# Reading the interface between a minibinder and a phage-related protein

The target is a phage-related protein. Its binding site lies mostly across helices, with neighboring strands and a loop, and mixes hydrophobic and charged side chains.

Target sequence: MAQTRQILEANDNVTDTLREAMSHVPPHLAAGVAQKFTALFEMYEEGHDWKVPAQCNVEGDLEARRKFYALKVKQVRCYGWYYRGNFVISHYIYKKQQKLSKADTRAVQENYRAWLQTIGEENE

The starting binder, 88 residues in three helices: DEDEDEDEDDERLESALRYFRRASEFASAAIEAYRRDPDSEKGKRALRMAAHKLFLVLLIFEGLGSDVFDISVALDLYEKVKELVRSN

Folding the sequences together gives this model.
């Protein structure tokens, strides 16, 4: 059985973070931003890799040898990590400044650690 | 390669409708899985992902306007999924 690529969520707050991030997008641009995210998710699920650095880029470390990435559409970032061919969404932000803060990095790392607990419990 | 704006408009509409169809199928499967096992973490995650997909659909349809498309189908499905997520 072939494992297809999926877009997954690390936690139960992802949609809330998307809603918050999109609330900062000018209303006339919101549909376009949403459409581009759906296109990115569909292309990944169809087996196509995202363009680096234009669509996706390395943003930091989860731990010593694991990276996290951002999907980028306008000022909205969708942070996440790869797992067994899937992309696991940590959360969204609206990037008001160019630089990723230490607090933002810790938030991704905390979501990753919590997610590891959930997949450990379900692998049984 | 990247300067075909008219093709983007057609692709945007076609992609939005295709995505809604896929999101609806995903949501229906998630609801069915929830019915079979309401305590399954896989099922709960599927419901949350369905809500995520449908929220994106709603944003897109609001931008496309109400003159041609009835957004209420997507909204009803989204609200149903959200209610199931909250009931867990």
């Amino acid at each position: 059985m072939a494992q297809t690529r999926q877009i997954l969520e690390a936690n139960d707050n992802v949609t809330d973070t998307l809603r918050e991030a999109m609330s900062h997008v000018p209303p006339h641009l919101a549909a376009g931003v949403a459409q581009k995210f759906t296109a990115l998710f569909e292309m990944y699920e169809e087996g196509h890799d995202w363009k680096v650095p234009a669509q996706c880029n390395v943003e930091g470390d989860l731990e010593a040898r694991r990276k996290f990435y951002a999907l980028k559409v306008k000022q909205v970032r969708c942070y996440g990590w790869y797992y067994r061919g899937n992309f696991v969404i940590s959360h969204y932000i609206y990037k008001k400044q160019q630089k990723l803060s230490k607090a933002d990095t810790r938030a991704v790392q905390e979501n990753y650690r919590a997610w590891l607990q959930t997949i450990g419990e379900e692998n049984e | 390669d990247e300067d075909e704006d008219e093709d983007e408009d057609d692709e945007r509409l076609e992609s939005a409708l295709r995505y809604f169809r896929r999101a609806s199928e995903f949501a229906s499967a998630a609801i069915e899985a929830y019915r079979r096992d309401p305590d399954s973490e896989k099922g709960k995650r599927a419901l949350r992902m369905a809500a995520h997909k449908l929220f994106l659909v709603l944003l897109i349809f609001e931008g496309l306007g109400s003159d041609v498309f009835d957004i209420s189908v997507a909204l009803d499905l989204y609200e149903k999924v959200k209610e199931l997520v909250r009931s867990n």

Every structure and binding outcome here is a computational prediction, and none comes from an assay. Swaps always name binder residues, and each candidate is built on, and compared with, the best design so far.

## Candidate 1

E41H, M49W and I60N: probably a worse binder, by prediction. The tryptophan reaches target F41, I89 and E45, but the histidine leaves target E122, and the asparagine gives up target A34 while hydrogen bonding to Q35. Those losses may outweigh the tryptophan's gains, though no single swap can be blamed.

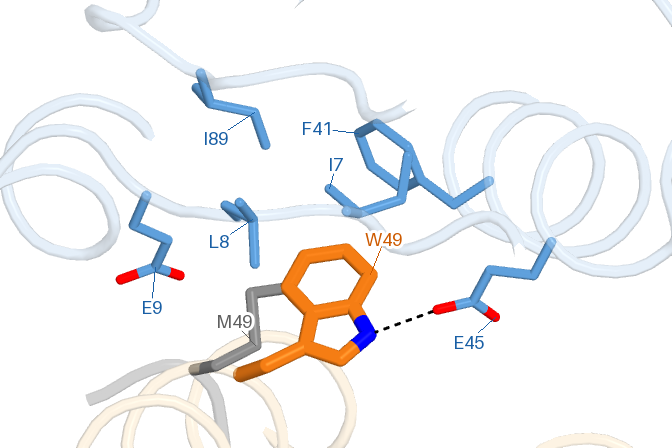
M49W near target I7, F41, E45 and I89, with the old side chain gray, the new one orange and target residues blue. Each close-up shows one of several predicted models, with close polar atoms joined by dashes; the description keeps to bonds found in a majority of the models.

## Candidate 2

All told, the E2I, R22D and E41L variant is predicted to bind about the same. Binder position 2 stays off the interface. The aspartate trades salt bridges with target E42 and E46 for a like charge near E42, while the leucine removes a like charge near target E122. Either the effects cancel or these charges matter little.

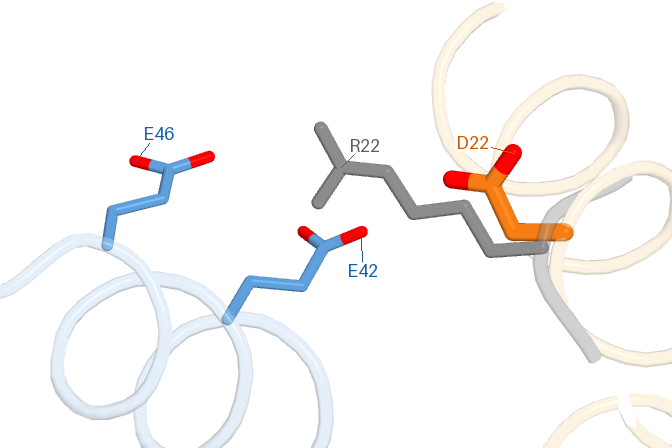
R22D beside target E42 and E46.

## Candidate 3

With Y19P, M49F and F55H, the binder is expected to bind far less avidly. Proline only grazes target T38 and E42, where tyrosine packed, and may distort the first helix. The new phenylalanine exchanges target E9 for F41. Histidine still meets target T15, L18 and R19, but may be too polar there.

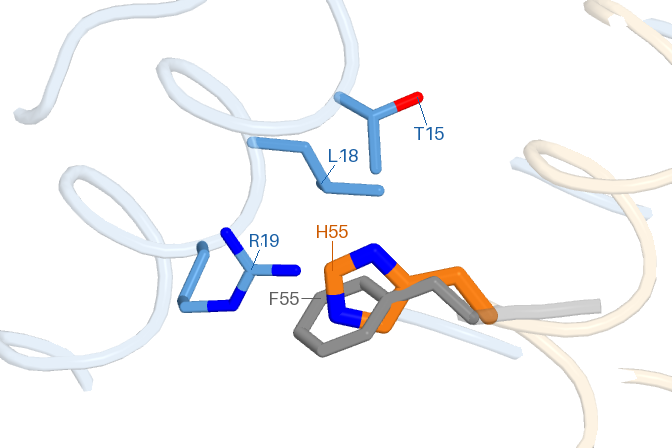
F55H against target T15, L18 and R19.

## Candidate 4

A16S and M49Y: probably a neutral change in modelled binding. Serine, like alanine, just brushes target Q35. Tyrosine keeps target I7 and exchanges packing on E9 for a hydrogen bond to E45, apparently an even trade.

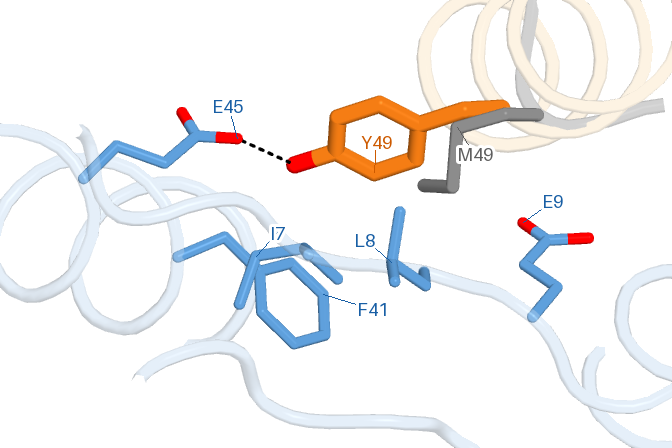
M49Y near target I7, E9 and E45.

## Candidate 5

Overall, the S15A, E41P and L59F variant is computed to bind much more weakly. Alanine still skims target Q35, and proline still rests on target E122. Leucine spanned target M22 and A34, whereas phenylalanine meets only M22. The ring may fit poorly, although this candidate alone cannot separate that from a proline in a helix.

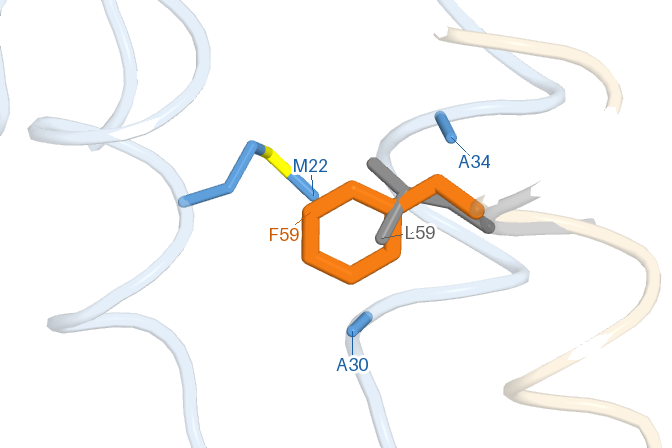
L59F beside target M22, A30 and A34.

## Candidate 6

With K42R and L56E, the binder may well hold on far less tightly, according to the prediction. Arginine adds a backbone hydrogen bond with target E122. Leucine sat among target L18, A34, T38 and F41, and glutamate keeps only L18 and T38. A charge in that largely hydrophobic patch is probably costly.

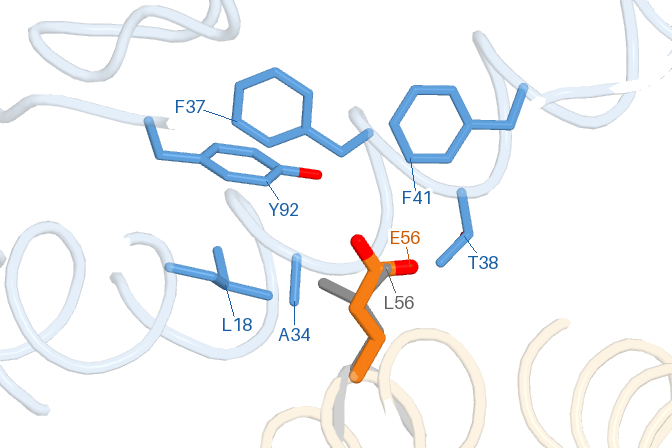
L56E among target L18, A34, T38 and F41.

## Candidate 7

Y19D, R48L and L56Y: a far worse predicted binder. Aspartate puts a negative charge near target E42, and the new leucine loses arginine's salt bridge to target D12. The new tyrosine leaves target T38 but reaches F37 and hydrogen bonds to Y92. These added contacts do not rescue the combination.

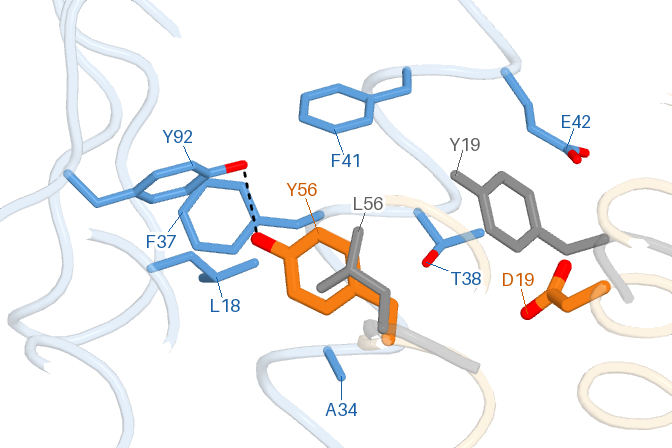
L56Y and Y19D with target L18, F37, T38, E42 and Y92.

## Candidate 8

Taken together, H52K and I60T are predicted to weaken binding greatly. Histidine had hydrogen bonded to target E9 and Y92, and isoleucine had covered target A34 and Q35. The altered binder cannot be placed reliably, so there are no trustworthy new contacts to explain the loss.

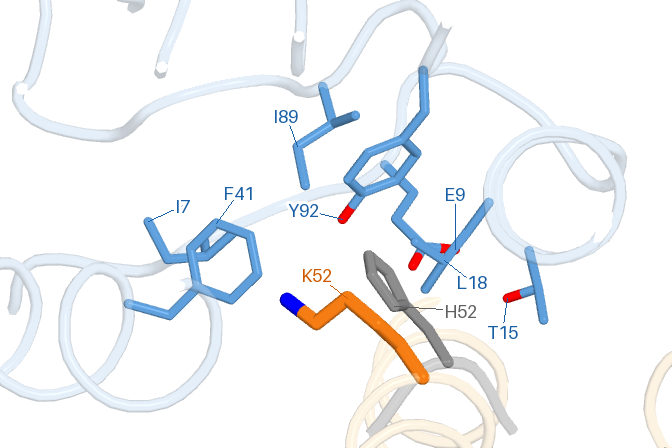
H52K with target E9, L18, F41 and Y92.

## Candidate 9

With Y19N and H52I, the binder is expected to bind much less avidly. Asparagine keeps target T38 but loses E42. Isoleucine lies against target E9, T15 and L18, yet cannot make histidine's hydrogen bonds to E9 and Y92. This spot seems to need polar partnering as well as bulk.

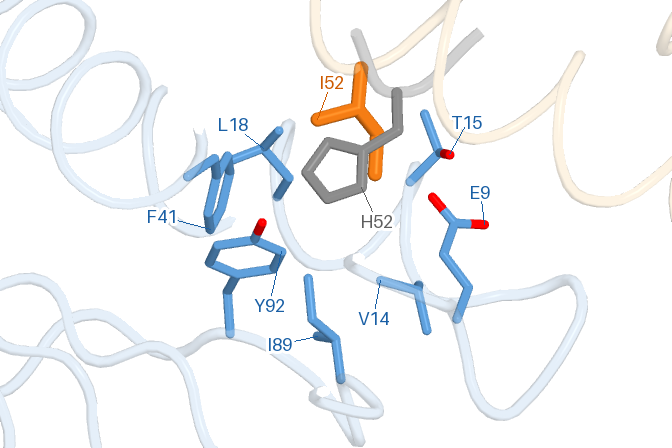
H52I near target E9, T15, L18 and Y92.

## Candidate 10

Y19Q and R48L: probably neutral for predicted binding. Glutamine retains target T38 without E42. Leucine still touches target D12, whose salt bridge passes to binder K44. Since the binder tolerates losing Y19 here, the histidine swap becomes the stronger suspect in candidate 9.

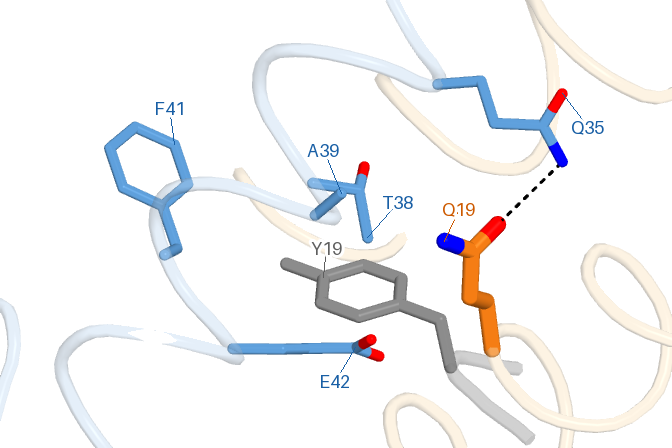
Y19Q beside target T38 and E42.

## Candidate 11

All told, the E2T and L59F variant binds far more weakly in the model. Binder position 2 makes no lasting contact either way. Phenylalanine again loses target A34, and binder M49 again comes off target E9. With no proline involved, the ring is the likely cause.

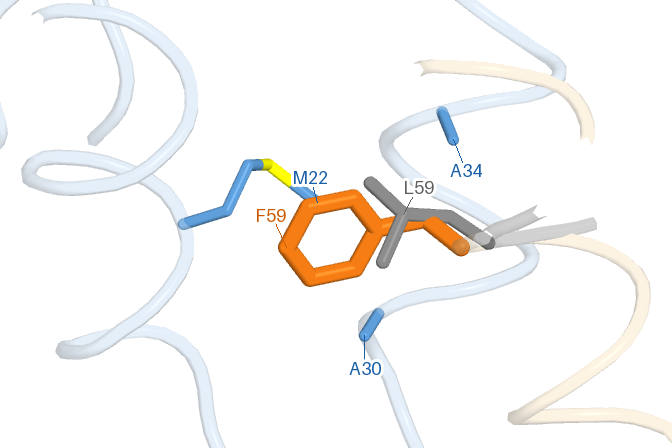
L59F with target M22, A30 and A34.

## Candidate 12

With Y19W and L56K, the modelled binder may well bind less avidly. Tryptophan spreads onto target Q35 and A39 and hydrogen bonds to E42. Lysine preserves much of leucine's packing but loses target A34 and, as glutamate did, brings a charge to a patch that appears to prefer hydrocarbon.

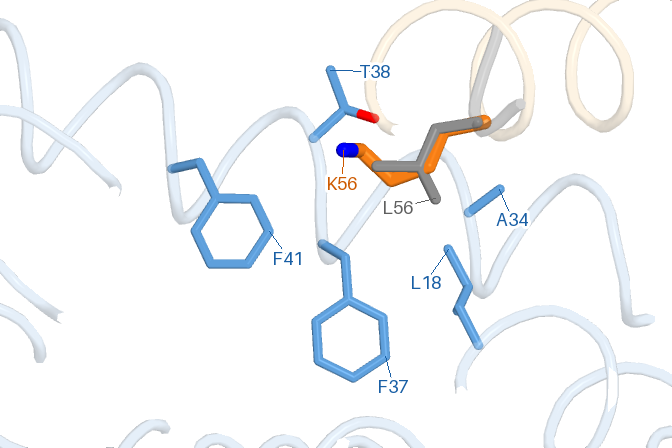
L56K among target L18, A34, T38 and F41.

## Candidate 13

K42A, M49K and L59I: probably a better binder, by prediction. Alanine makes no steady contact. Where methionine simply packed, lysine hydrogen bonds to the backbone of target I7 and takes over the salt bridge to target E45 from binder K53. Isoleucine keeps target M22 and A34 and adds A30. Either change could explain the gain, and all three swaps carry forward into the best design so far.

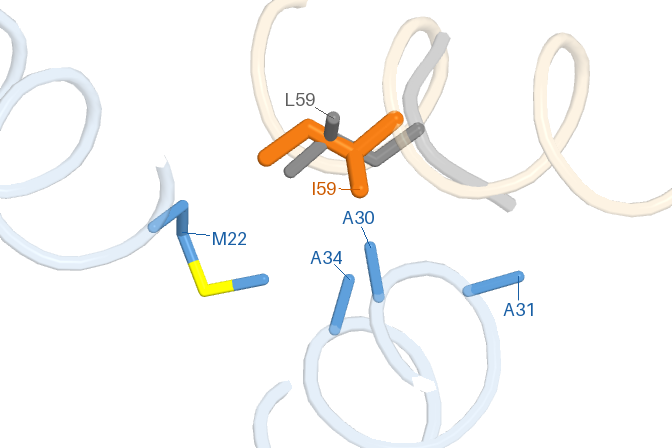
L59I beside target M22, A30, A31 and A34.

## Candidate 14

On balance, the A16N and E41Q variant is predicted to bind no differently. Asparagine makes fuller contact with target Q35, and glutamine removes the like charge near target E122. Perhaps offsetting this, binder R12 loses its backbone hydrogen bond with target Q35, and binder K49 its salt bridge to target E45.

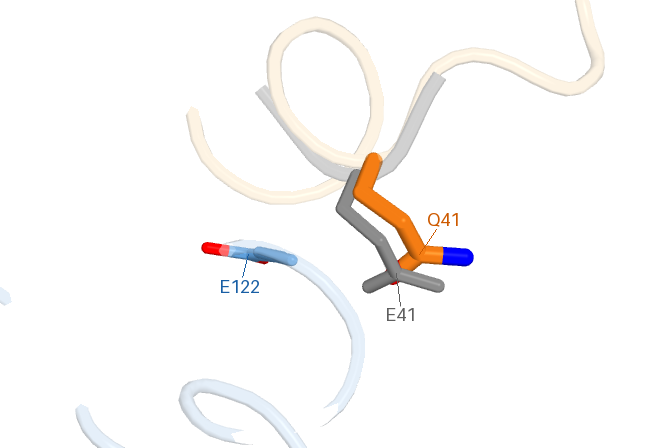
E41Q beside target E122.

## Candidate 15

With A16Y, K49L and F55W, the binder is expected to grip far less firmly. Tyrosine settles on target Q35, which binder R12 leaves. Leucine cannot make lysine's polar bonds to target I7 and E45, and tryptophan exchanges phenylalanine's contact with target T15 for M22. Any of these could contribute.

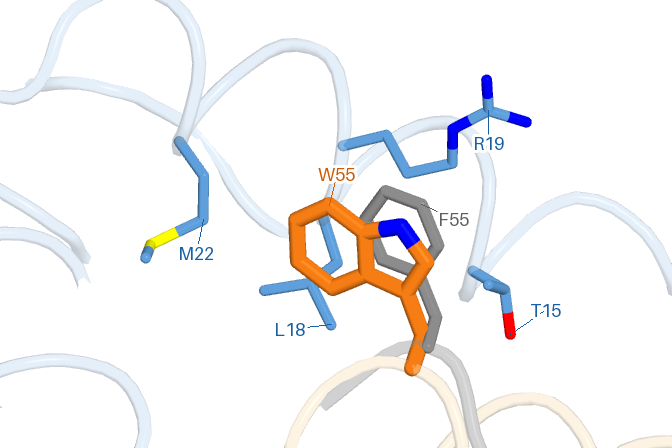
F55W with target T15, L18, R19 and M22.

## Candidate 16

E41P and R48L: probably a better binder in the model. Proline keeps the contact with target E122 without glutamate's charge, and its place near the start of the helix may make it tolerable. Leucine gives up arginine's polar bonds but stays against target N11 and D12, while binder L64 gains target A31. The contacts explain the gain only partly, and both swaps carry forward.

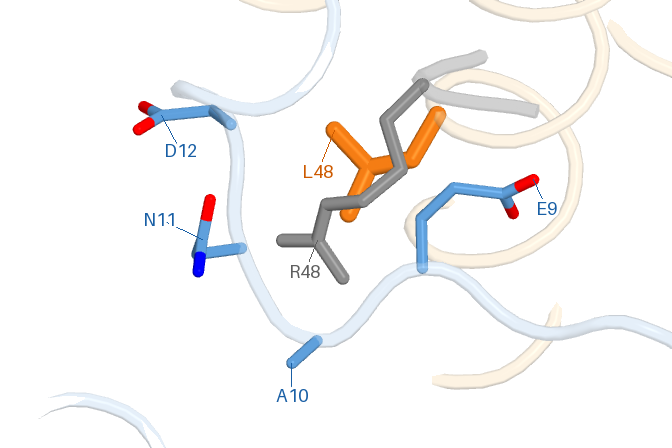
R48L near target E9, N11 and D12.

## Candidate 17

Overall, the D1S and I59F variant is computed to bind more weakly. The binder's first residue has no stable contact before or after. Isoleucine reached target L18, M22, A30 and A34, but phenylalanine again meets M22 alone, which suggests a shape mismatch.

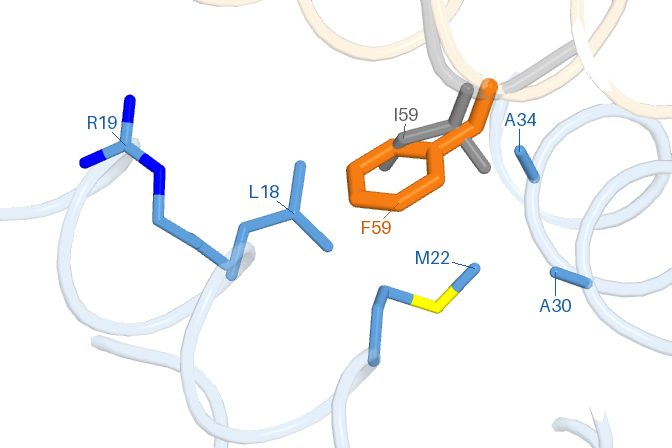
I59F among target L18, M22, A30 and A34.

## What this target wants from a binder

The best design overall is candidate 16, which carries E41P, K42A, R48L, M49K and L59I and is predicted to bind better than the start, with a confidently modelled interface.

Final sequence: DEDEDEDEDDERLESALRYFRRASEFASAAIEAYRRDPDSPAGKRALLKAAHKLFLVLIIFEGLGSDVFDISVALDLYEKVKELVRSN

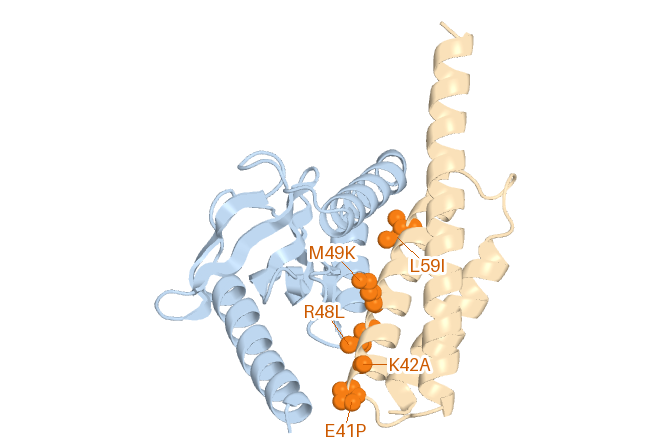
The final complex, with the target pale blue, the binder pale orange and side chains that differ from the start as orange spheres.

The binder's second helix carries most of the interface. The predictions favor a hydrophobic face there: F55 against target T15, L18 and R19, L56 among target L18, A34, T38 and F41, I59 across target M22, A30 and A34, and I60 on target A34 and Q35. The case for an aliphatic side chain is clearest at position 59, whereas positions 55 and 60 change only alongside other interface residues.

Next to that face, the predictions favor well-placed polar groups: binder H52 hydrogen bonding to target E9 and Y92, and binder K49 linking the backbone of target I7 with E45. The rim looks more forgiving, since binder positions 16, 19, 22, 41 and 48 all accept swaps in some combination, even at the cost of a salt bridge.

What the predictions disfavor in the binder is phenylalanine at 59 and, on evidence from combined swaps, a charge or tyrosine at 56, replacement of H52 or F55, and a small polar side chain at 60.